# Mutating a nanobody against UPF0235 protein P24_06182

The starting design was a nanobody modelled against UPF0235 protein P24_06182 from Pseudomonadota, possibly one domain of it. All structures and outcomes here are computed predictions, plausible but never measured.

Target sequence: MPDGLRVRIRLTPKAAADRIQGLIADDAGDASLKIGVTAPPEDGKANAALLKLLAKSWKLPKSDLTIVLGATDRRKTVEIAGDSGLLMRRLTDWLETIA

Starting nanobody: QVQLVESGGGLVQPGGSLRLSCAASGFTFDQYIMNWVRQPPGKGLEWVSGIYRGGVLTTYADSVEGRFTIIRDNDKKMVYLQMTSLKTEDTAVYYCARENRSRNSGYIPGLDVEGQGTQVTVSS

Computed backbone of the complex, before any changes:
Amino acid sequence: MPDGLRVRIRLTPKAAADRIQGLIADDAGDASLKIGVTAPPEDGKANAALLKLLAKSWKLPKSDLTIVLGATDRRKTVEIAGDSGLLMRRLTDWLETIA
Amino acid sequence: QVQLVESGGGLVQPGGSLRLSCAASGFTFDQYIMNWVRQPPGKGLEWVSGIYRGGVLTTYADSVEGRFTIIRDNDKKMVYLQMTSLKTEDTAVYYCARENRSRNSGYIPGLDVEGQGTQVTVSS
């Protein structure tokens, strides 16, 4: 199904650990998922580490995850391919486990 | 009494932009997933976009992906739909709708449409 789900990310490369750190809000009130990865930002290494961490954490195939906005920016949007209704419910439930 | 009041519609040329607003009252707004749906002329309701309680998760119908942005402001109890690169196919009455609160029902088409909607007409 072509709908999918988009997740707003704030990525920190060269962090102490690969870790999903929780939710943050910016000045406009938009929430993002704050994530650190040990990989450096160069040559897409931090992006690859991000997608690997998310795939593992969400128990989804890495091939279903694409960075659709902000490939060279700390503020990114990741799209999960699939049925948007099912993904919204699954990710909503997952978000409550990390709160 | 639950109220959702849509505004911001109008007549625009193809390629134009509009920002729709939805003012919410009568419920705990920040605890609901909110959606935009639309009704094109002579057709049924068509889901457009959804946004999680805190805004971190968003979803878009393929027909609007990349052109529309859903935004919420929980302090003002507002949902917005920023529309760009509008096409004649986007002509419709647009409604905001809140999700079903049941965790087990998931994201399903039974969204609560409460307002009168706002007309968007895209015509050259």
């Amino acid at each position: 199904m072509p709908d999918g789900l988009r997740v707003r990310i704030r990525l920190t490369p060269k962090a102490a650990a690969d870790r999903i750190q929780g939710l943050i809000a910016d000045d406009a009130g938009d929430a993002s998922l704050k994530i650190g990865v040990t990989a450096p930002p160069e040559d897409g290494k931090a992006n690859a580490a991000l997608l690997k961490l998310l795939a593992k954490s969400w128990k989804l195939p890495k091939s279903d995850l694409t960075i659709v906005l902000g490939a060279t920016d700390r503020r990114k949007t990741v799209e999960i391919a699939g049925d948007s209704g099912l993904l919204m419910r699954r990710l909503t439930d997952w978000l409550e486990t990390i709160a | 009494q639950v109220q959702l009041v849509e505004s911001g519609g109008g007549l625009v040329q193809p390629g134009g932009s509009l920002r729709l607003s939805c003012a919410a009252s009568g419920f705990t707004f920040d605890q609901y997933i909110m959606n935009w749906v639309r009704q094109p002329p002579g057709k049924g309701l068509e889901w457009v976009s959804g946004i999680y309680r805190g805004g971190v998760l968003t979803t878009y119908a393929d027909s609007v992906e990349g052109r529309f942005t859903i935004i919420r402001d929980n302090d003002k109890k507002m949902v917005y739909l920023q529309m760009t690169s509008l096409k004649t196919e986007d002509t419709a009455v647009y409604y905001c709708a809140r999700e079903n609160r049941s965790r087990n029902s998931g994201y399903i088409p039974g969204l609560d449409v409460e307002g009168q909607g706002t007309q968007v007409t895209v015509s050259s």

Numbering runs sequentially along each chain, without an antibody scheme. The binder's second complementarity-determining region (CDR2) lay along the target's strands, where binder G54, V56 and T58 formed backbone hydrogen bonds with target A31, R8 and R6, respectively. Binder L57 nestled between strand and helix, while I33 and Y52 leaned on the helix. Binder E65 formed a salt bridge with target R6, and N104 in CDR3 hydrogen-bonded to target R89.

Each variant was made from, and compared with, the best design so far, called the parent.

## Y52->V

Binder Y52 rested against T92 and L95 of the target helix. With valine there, the variant ranked worse than the parent. It could not be placed reliably, perhaps because valine was too short to replace the ring's packing.

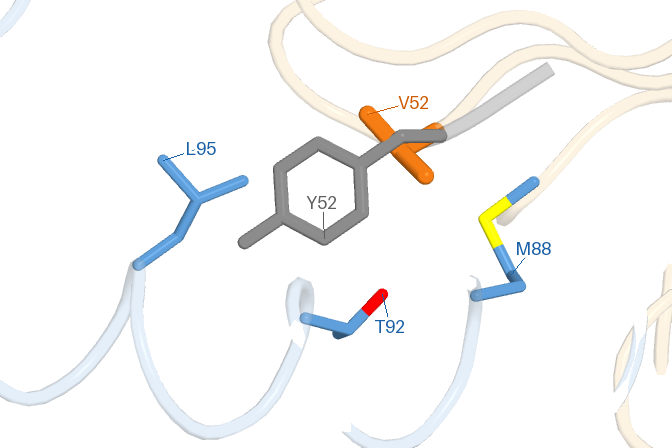
Y52->V is shown near target M88, T92 and L95, with the old side chain gray, the new one orange and target residues blue. These views use one predicted model apiece and draw its polar contacts as dashes; the description keeps to bonds found in a majority of the models.

## T59->V

Just past CDR2, binder T59 touched target L5 and S84. Valine underperformed in silico, and no dependable arrangement emerged. Since valine has nearly threonine's shape, the lost hydroxyl was the likely cause.

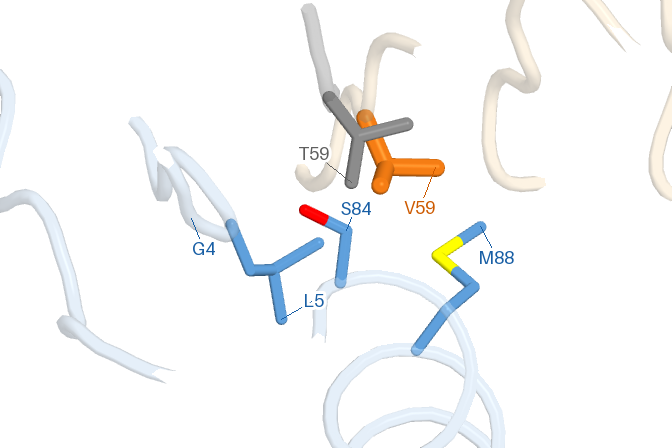
T59->V is shown with target G4, L5, S84 and M88.

## G106->Y

Binder G106, in CDR3, only grazed target R89. Tyrosine was expected to reduce affinity greatly. The binder's placement became uncertain, possibly because the loop could not accommodate a rigid ring here.

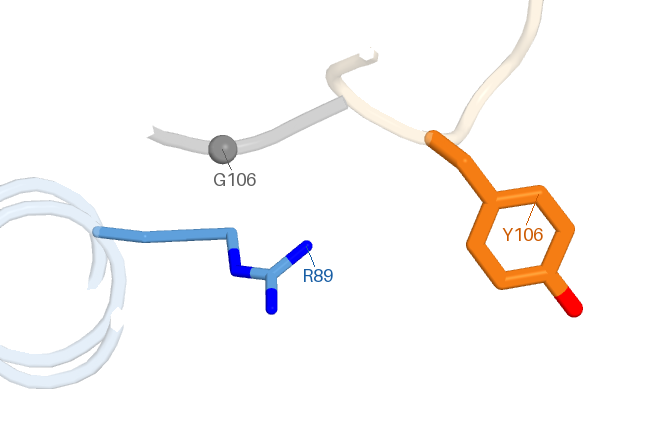
G106->Y is overlaid on the parent's pose beside target R89.

## Y107->G

Binder Y107 brushed target G85 in the helix. The glycine variant ranked about level with the parent and was not kept. G107 had no lasting contact, and binder I33 lost its packing against target M88. The ring apparently contributed little.

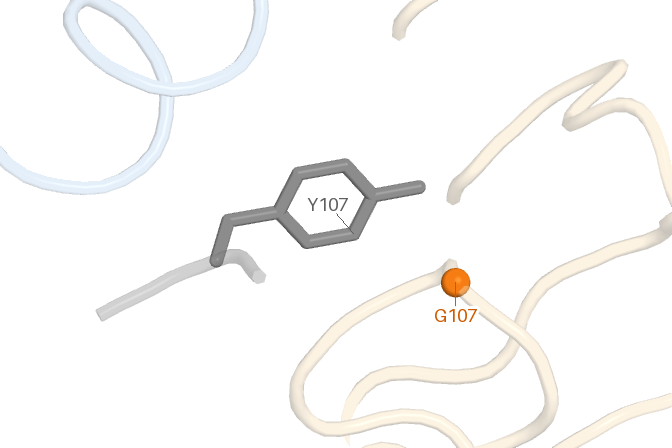
Y107->G is shown with the parent overlaid on the variant's pose and no target residue close enough to draw.

## G54->N

Binder G54 shared a backbone hydrogen bond with target A31. Asparagine outperformed it in silico and was carried forward. N54 kept the bond and also packed against A31, which probably explained the gain. Elsewhere, binder Y52 picked up target M88, while binder V56 lost target L33.

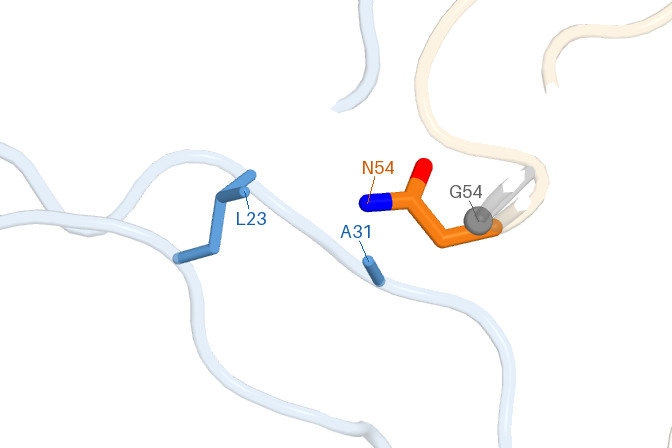
G54->N is shown beside target L23 and A31.

## I33->W, G55->D and V56->D

Binder I33 touched target M88, and G55 skimmed target R8 and A31. Binder V56 bonded to the backbone of target R8 and lay against L23, A31, S32 and L95. The triple mutation ranked far worse, leaving no trustworthy model of the complex. A charge in valine's largely nonpolar site may have been costly, but no mutation was isolated.

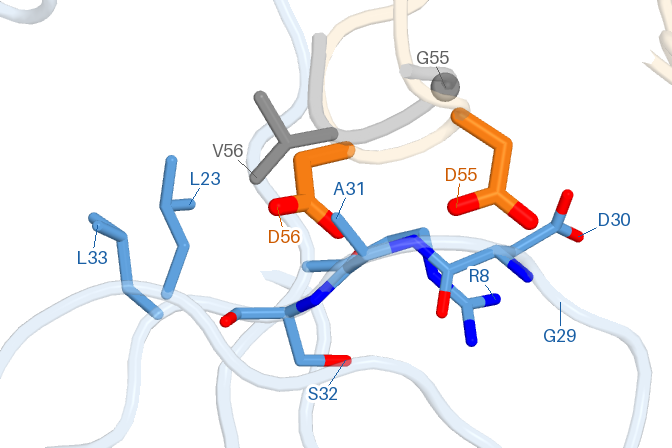
V56->D and G55->D are overlaid on the parent's pose near target R8, L23, D30, A31 and S32.

## T58->E

Binder T58 paired through its backbone with target R6. Glutamate was expected to enhance affinity, and this variant became the parent. E58 made the same backbone bond, so the contacts did not explain the gain. Attraction to the target's nearby arginines was plausible, although no new salt bridge appeared.

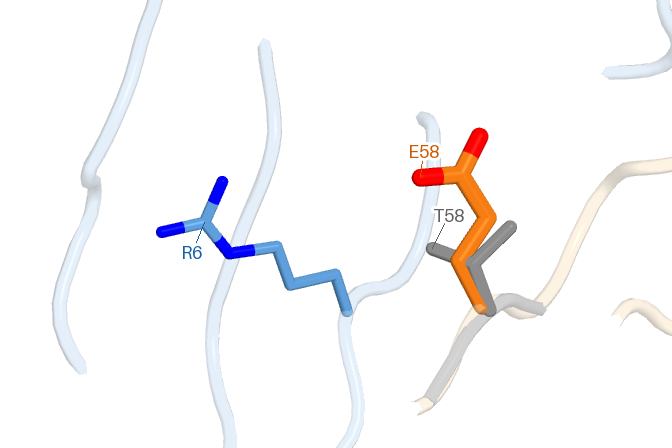
T58->E is shown next to target R6.

## S105->G

In CDR3, binder S105 made glancing contact with target R89. Glycine left predicted affinity essentially unchanged and was not adopted. The contact faded, suggesting that it had mattered little.

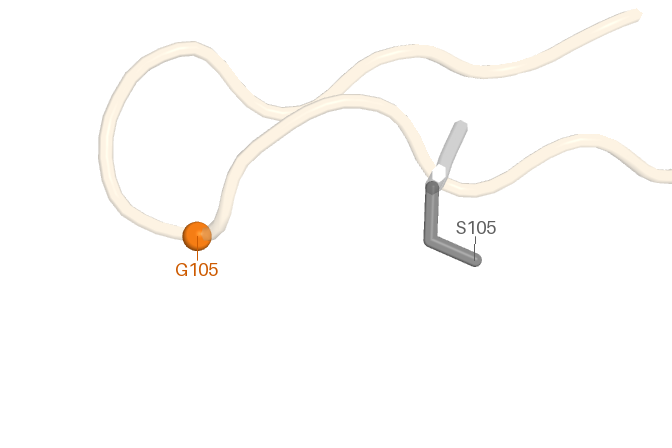
S105->G is shown with the parent overlaid on the variant's pose and no target residue within drawing range.

## L57->I

Binder L57 sat among target L5, V7, M88, L91 and L95. Isoleucine underperformed by a wide margin in silico. I57 kept target L5, M88 and L91 but lost V7 and L95. Binder T59 also lost a contact with target M88, though binder R53 gained a salt bridge with target E96. Isoleucine branches closer to the backbone than leucine, and probably filled this hydrophobic pocket less well despite its equal size.

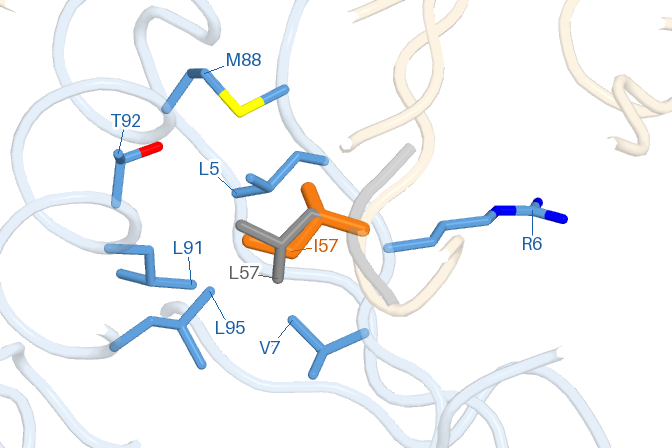
L57->I is shown among target L5, V7, M88, L91 and L95.

## I33->F

Binder I33, in CDR1, leaned on target M88. The phenylalanine variant ranked far worse. F33 still reached M88, but binder W47 lost its packing against target S84, and binder D62 its hydrogen bond to target D3. The larger ring may have nudged that side of the interface apart.

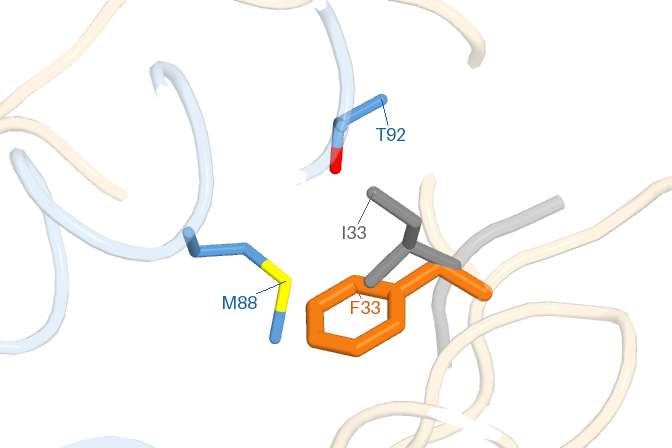
I33->F is shown with target M88 and T92.

## G106->R

Binder G106 had no consistent target contact in this parent. Arginine made little difference to the ranking and was not retained. R106 formed a backbone hydrogen bond to target R89, but repulsion between their positive charges may have offset it. Unlike tyrosine, this large but flexible residue was tolerated.

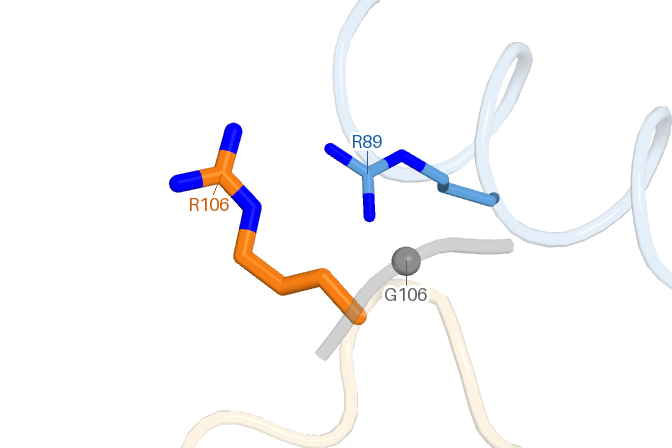
G106->R is shown beside target R89.

## Y52->S, E58->T and N104->S

Binder Y52 covered target M88, T92 and L95, while E58 paired with target R6 and N104 lightly touched target R89. Together, the mutations were expected to reduce affinity sharply. S52 only grazed target M88, T58 kept the backbone bond, and S104 had no stable partner. The binder shifted, separating its W47 from target S84 and its N54 from target A31. Earlier variants suggested that losing both tyrosine and glutamate hurt, though their shares could not be separated.

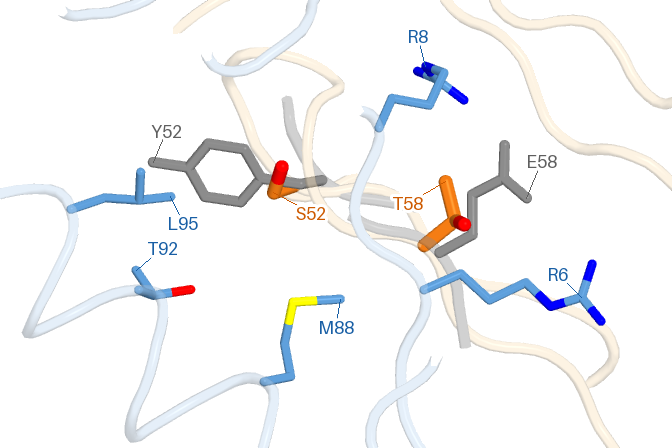
E58->T and Y52->S are shown with target R6, R8, M88, T92 and L95.

## R53->K, G55->S and Y107->I

Binder R53 brushed target E96, G55 skimmed target R8 and A31, and Y107 now rested on target L86. The variant performed much like the parent in silico and was set aside. S55 settled against target D30, while K53 and I107 made no persistent contacts. Small gains and losses may have cancelled.

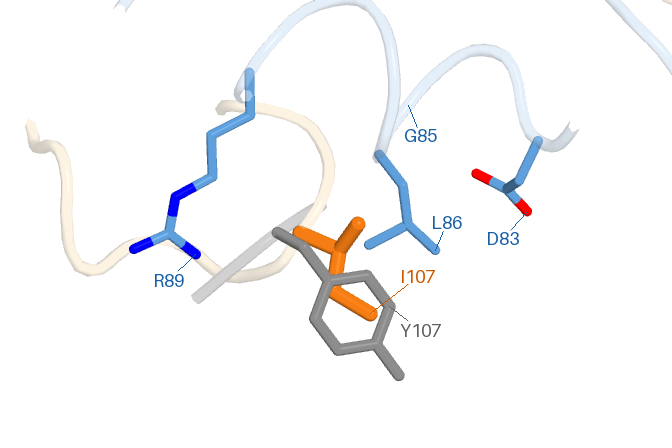
Y107->I is shown near target D83, G85, L86 and R89.

## G55->S, G106->N and P109->E

Binder G55 lay at the fringe of target R8 and A31, while G106 and P109 in CDR3 had no regular target partners. This combination ranked better, and all three mutations were carried forward. S55 packed against target D30 and hydrogen-bonded to it, N106 grazed target R89, and E109 remained unengaged. Binder R103 also gained a salt bridge with target D93. The new polar contacts probably helped, but no single mutation could be credited, especially as S55 had also appeared in a neutral variant.

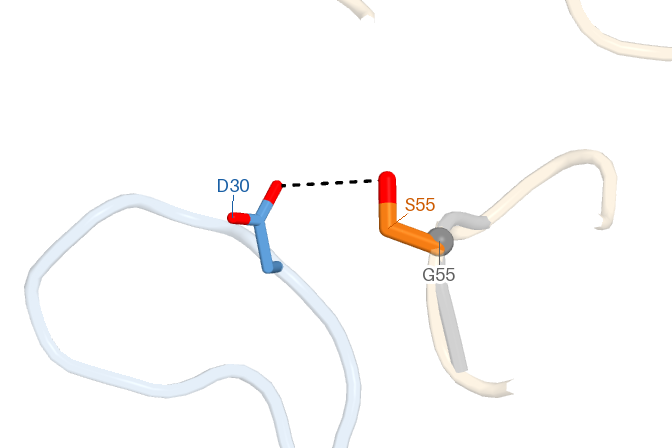
G55->S is shown next to target D30.

## T59->S

Binder T59 still lay against target L5 and S84. Serine ranked about the same, so threonine stayed. S59 retained only the contact with L5. Set beside the valine result, this suggested that the hydroxyl mattered more than the methyl group.

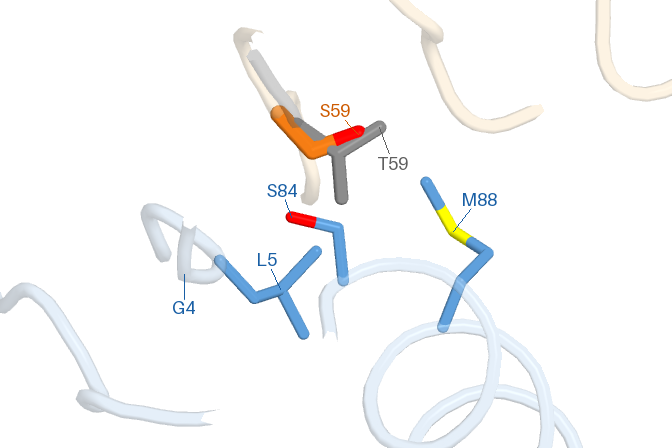
T59->S is shown with target G4, L5, S84 and M88.

## Y52->I

The ring of binder Y52 lay across target T92 and L95. Isoleucine underperformed severely in silico, and the binder found no convincing position. As with valine, a branched aliphatic side chain seemed a poor substitute for tyrosine's reach and flat face.

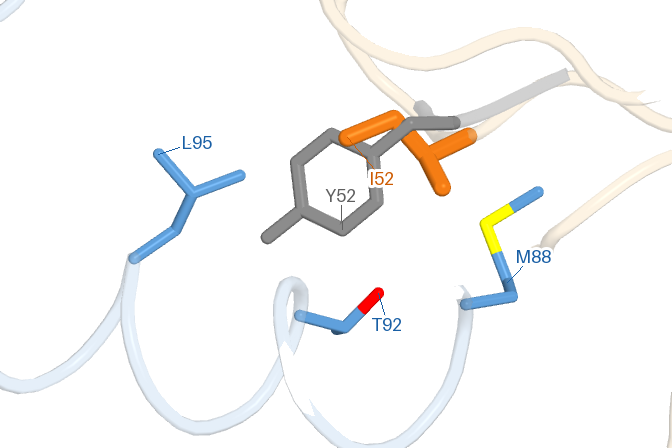
Y52->I is shown with target M88, T92 and L95.

## N54->W

Binder N54 met target A31 through packing and a backbone hydrogen bond. Tryptophan was expected to reduce affinity. W54 touched target A25 and A31 but lost that bond, while binder S55 gained one to the A31 backbone. The salt bridge from binder R103 to target D93 also disappeared. The extra packing apparently could not repay these losses.

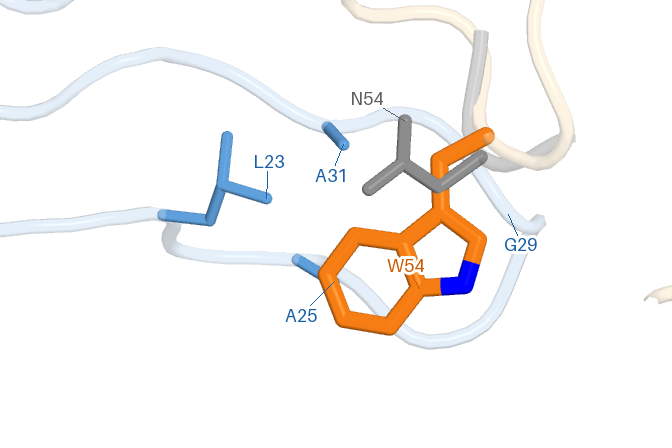
N54->W is shown near target L23, A25, G29 and A31.

## S105->Q

Binder S105 was just within reach of target R89. With glutamine, the ranking hardly moved, and the parent was retained. Q105 made a backbone hydrogen bond to R89, which perhaps added little because water competes for such peripheral bonds.

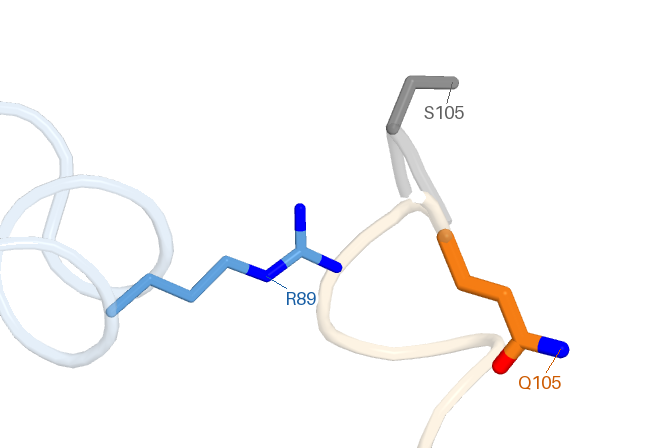
S105->Q is shown beside target R89, with the parent overlaid on the variant's pose.

## The final design

The best design combined G54->N, G55->S, T58->E, G106->N and P109->E. It ranked far better than the starting nanobody, and its interface was predicted with confidence.

Final nanobody: QVQLVESGGGLVQPGGSLRLSCAASGFTFDQYIMNWVRQPPGKGLEWVSGIYRNSVLETYADSVEGRFTIIRDNDKKMVYLQMTSLKTEDTAVYYCARENRSRNSNYIEGLDVEGQGTQVTVSS

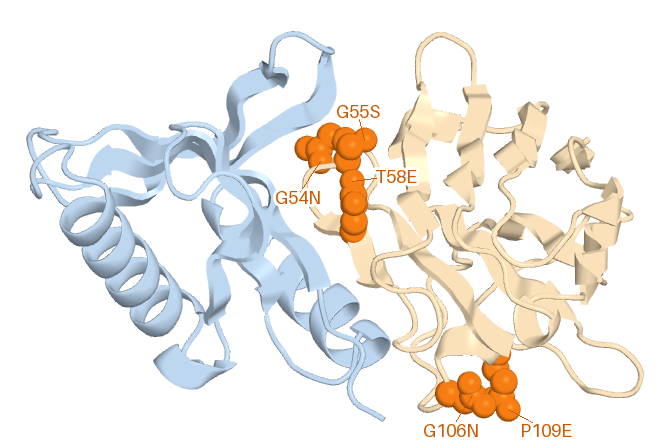
The final complex is shown with the target pale blue, the binder pale orange and side chains that differ from the start as orange spheres.

## What this target wants from a binder

The predictions favored a CDR2 whose backbone paired with target A31, R8 and R6, supported by closely fitting side chains. On the binder, that meant leucine at 57 in the hydrophobic pocket, tyrosine at 52 against the helix and isoleucine at 33 beside target M88. Nonpolar valine at 56 probably belonged with them, though it was never mutated alone.

Around this core, the predictions preferred polar binder residues: asparagine at 54, glutamate at 58 and a small hydroxyl-bearing residue at 59. Serine at 55, facing target D30, came out ahead only alongside binder N106 and E109. CDR3 tolerated several mutations, but extra hydrogen bonds to target R89 brought no clear benefit.

The predictions argued against aromatic rings at binder positions 33, 54 and 106, smaller side chains at 52, valine at 59, isoleucine at 57 and, less certainly, aspartates at 55 and 56.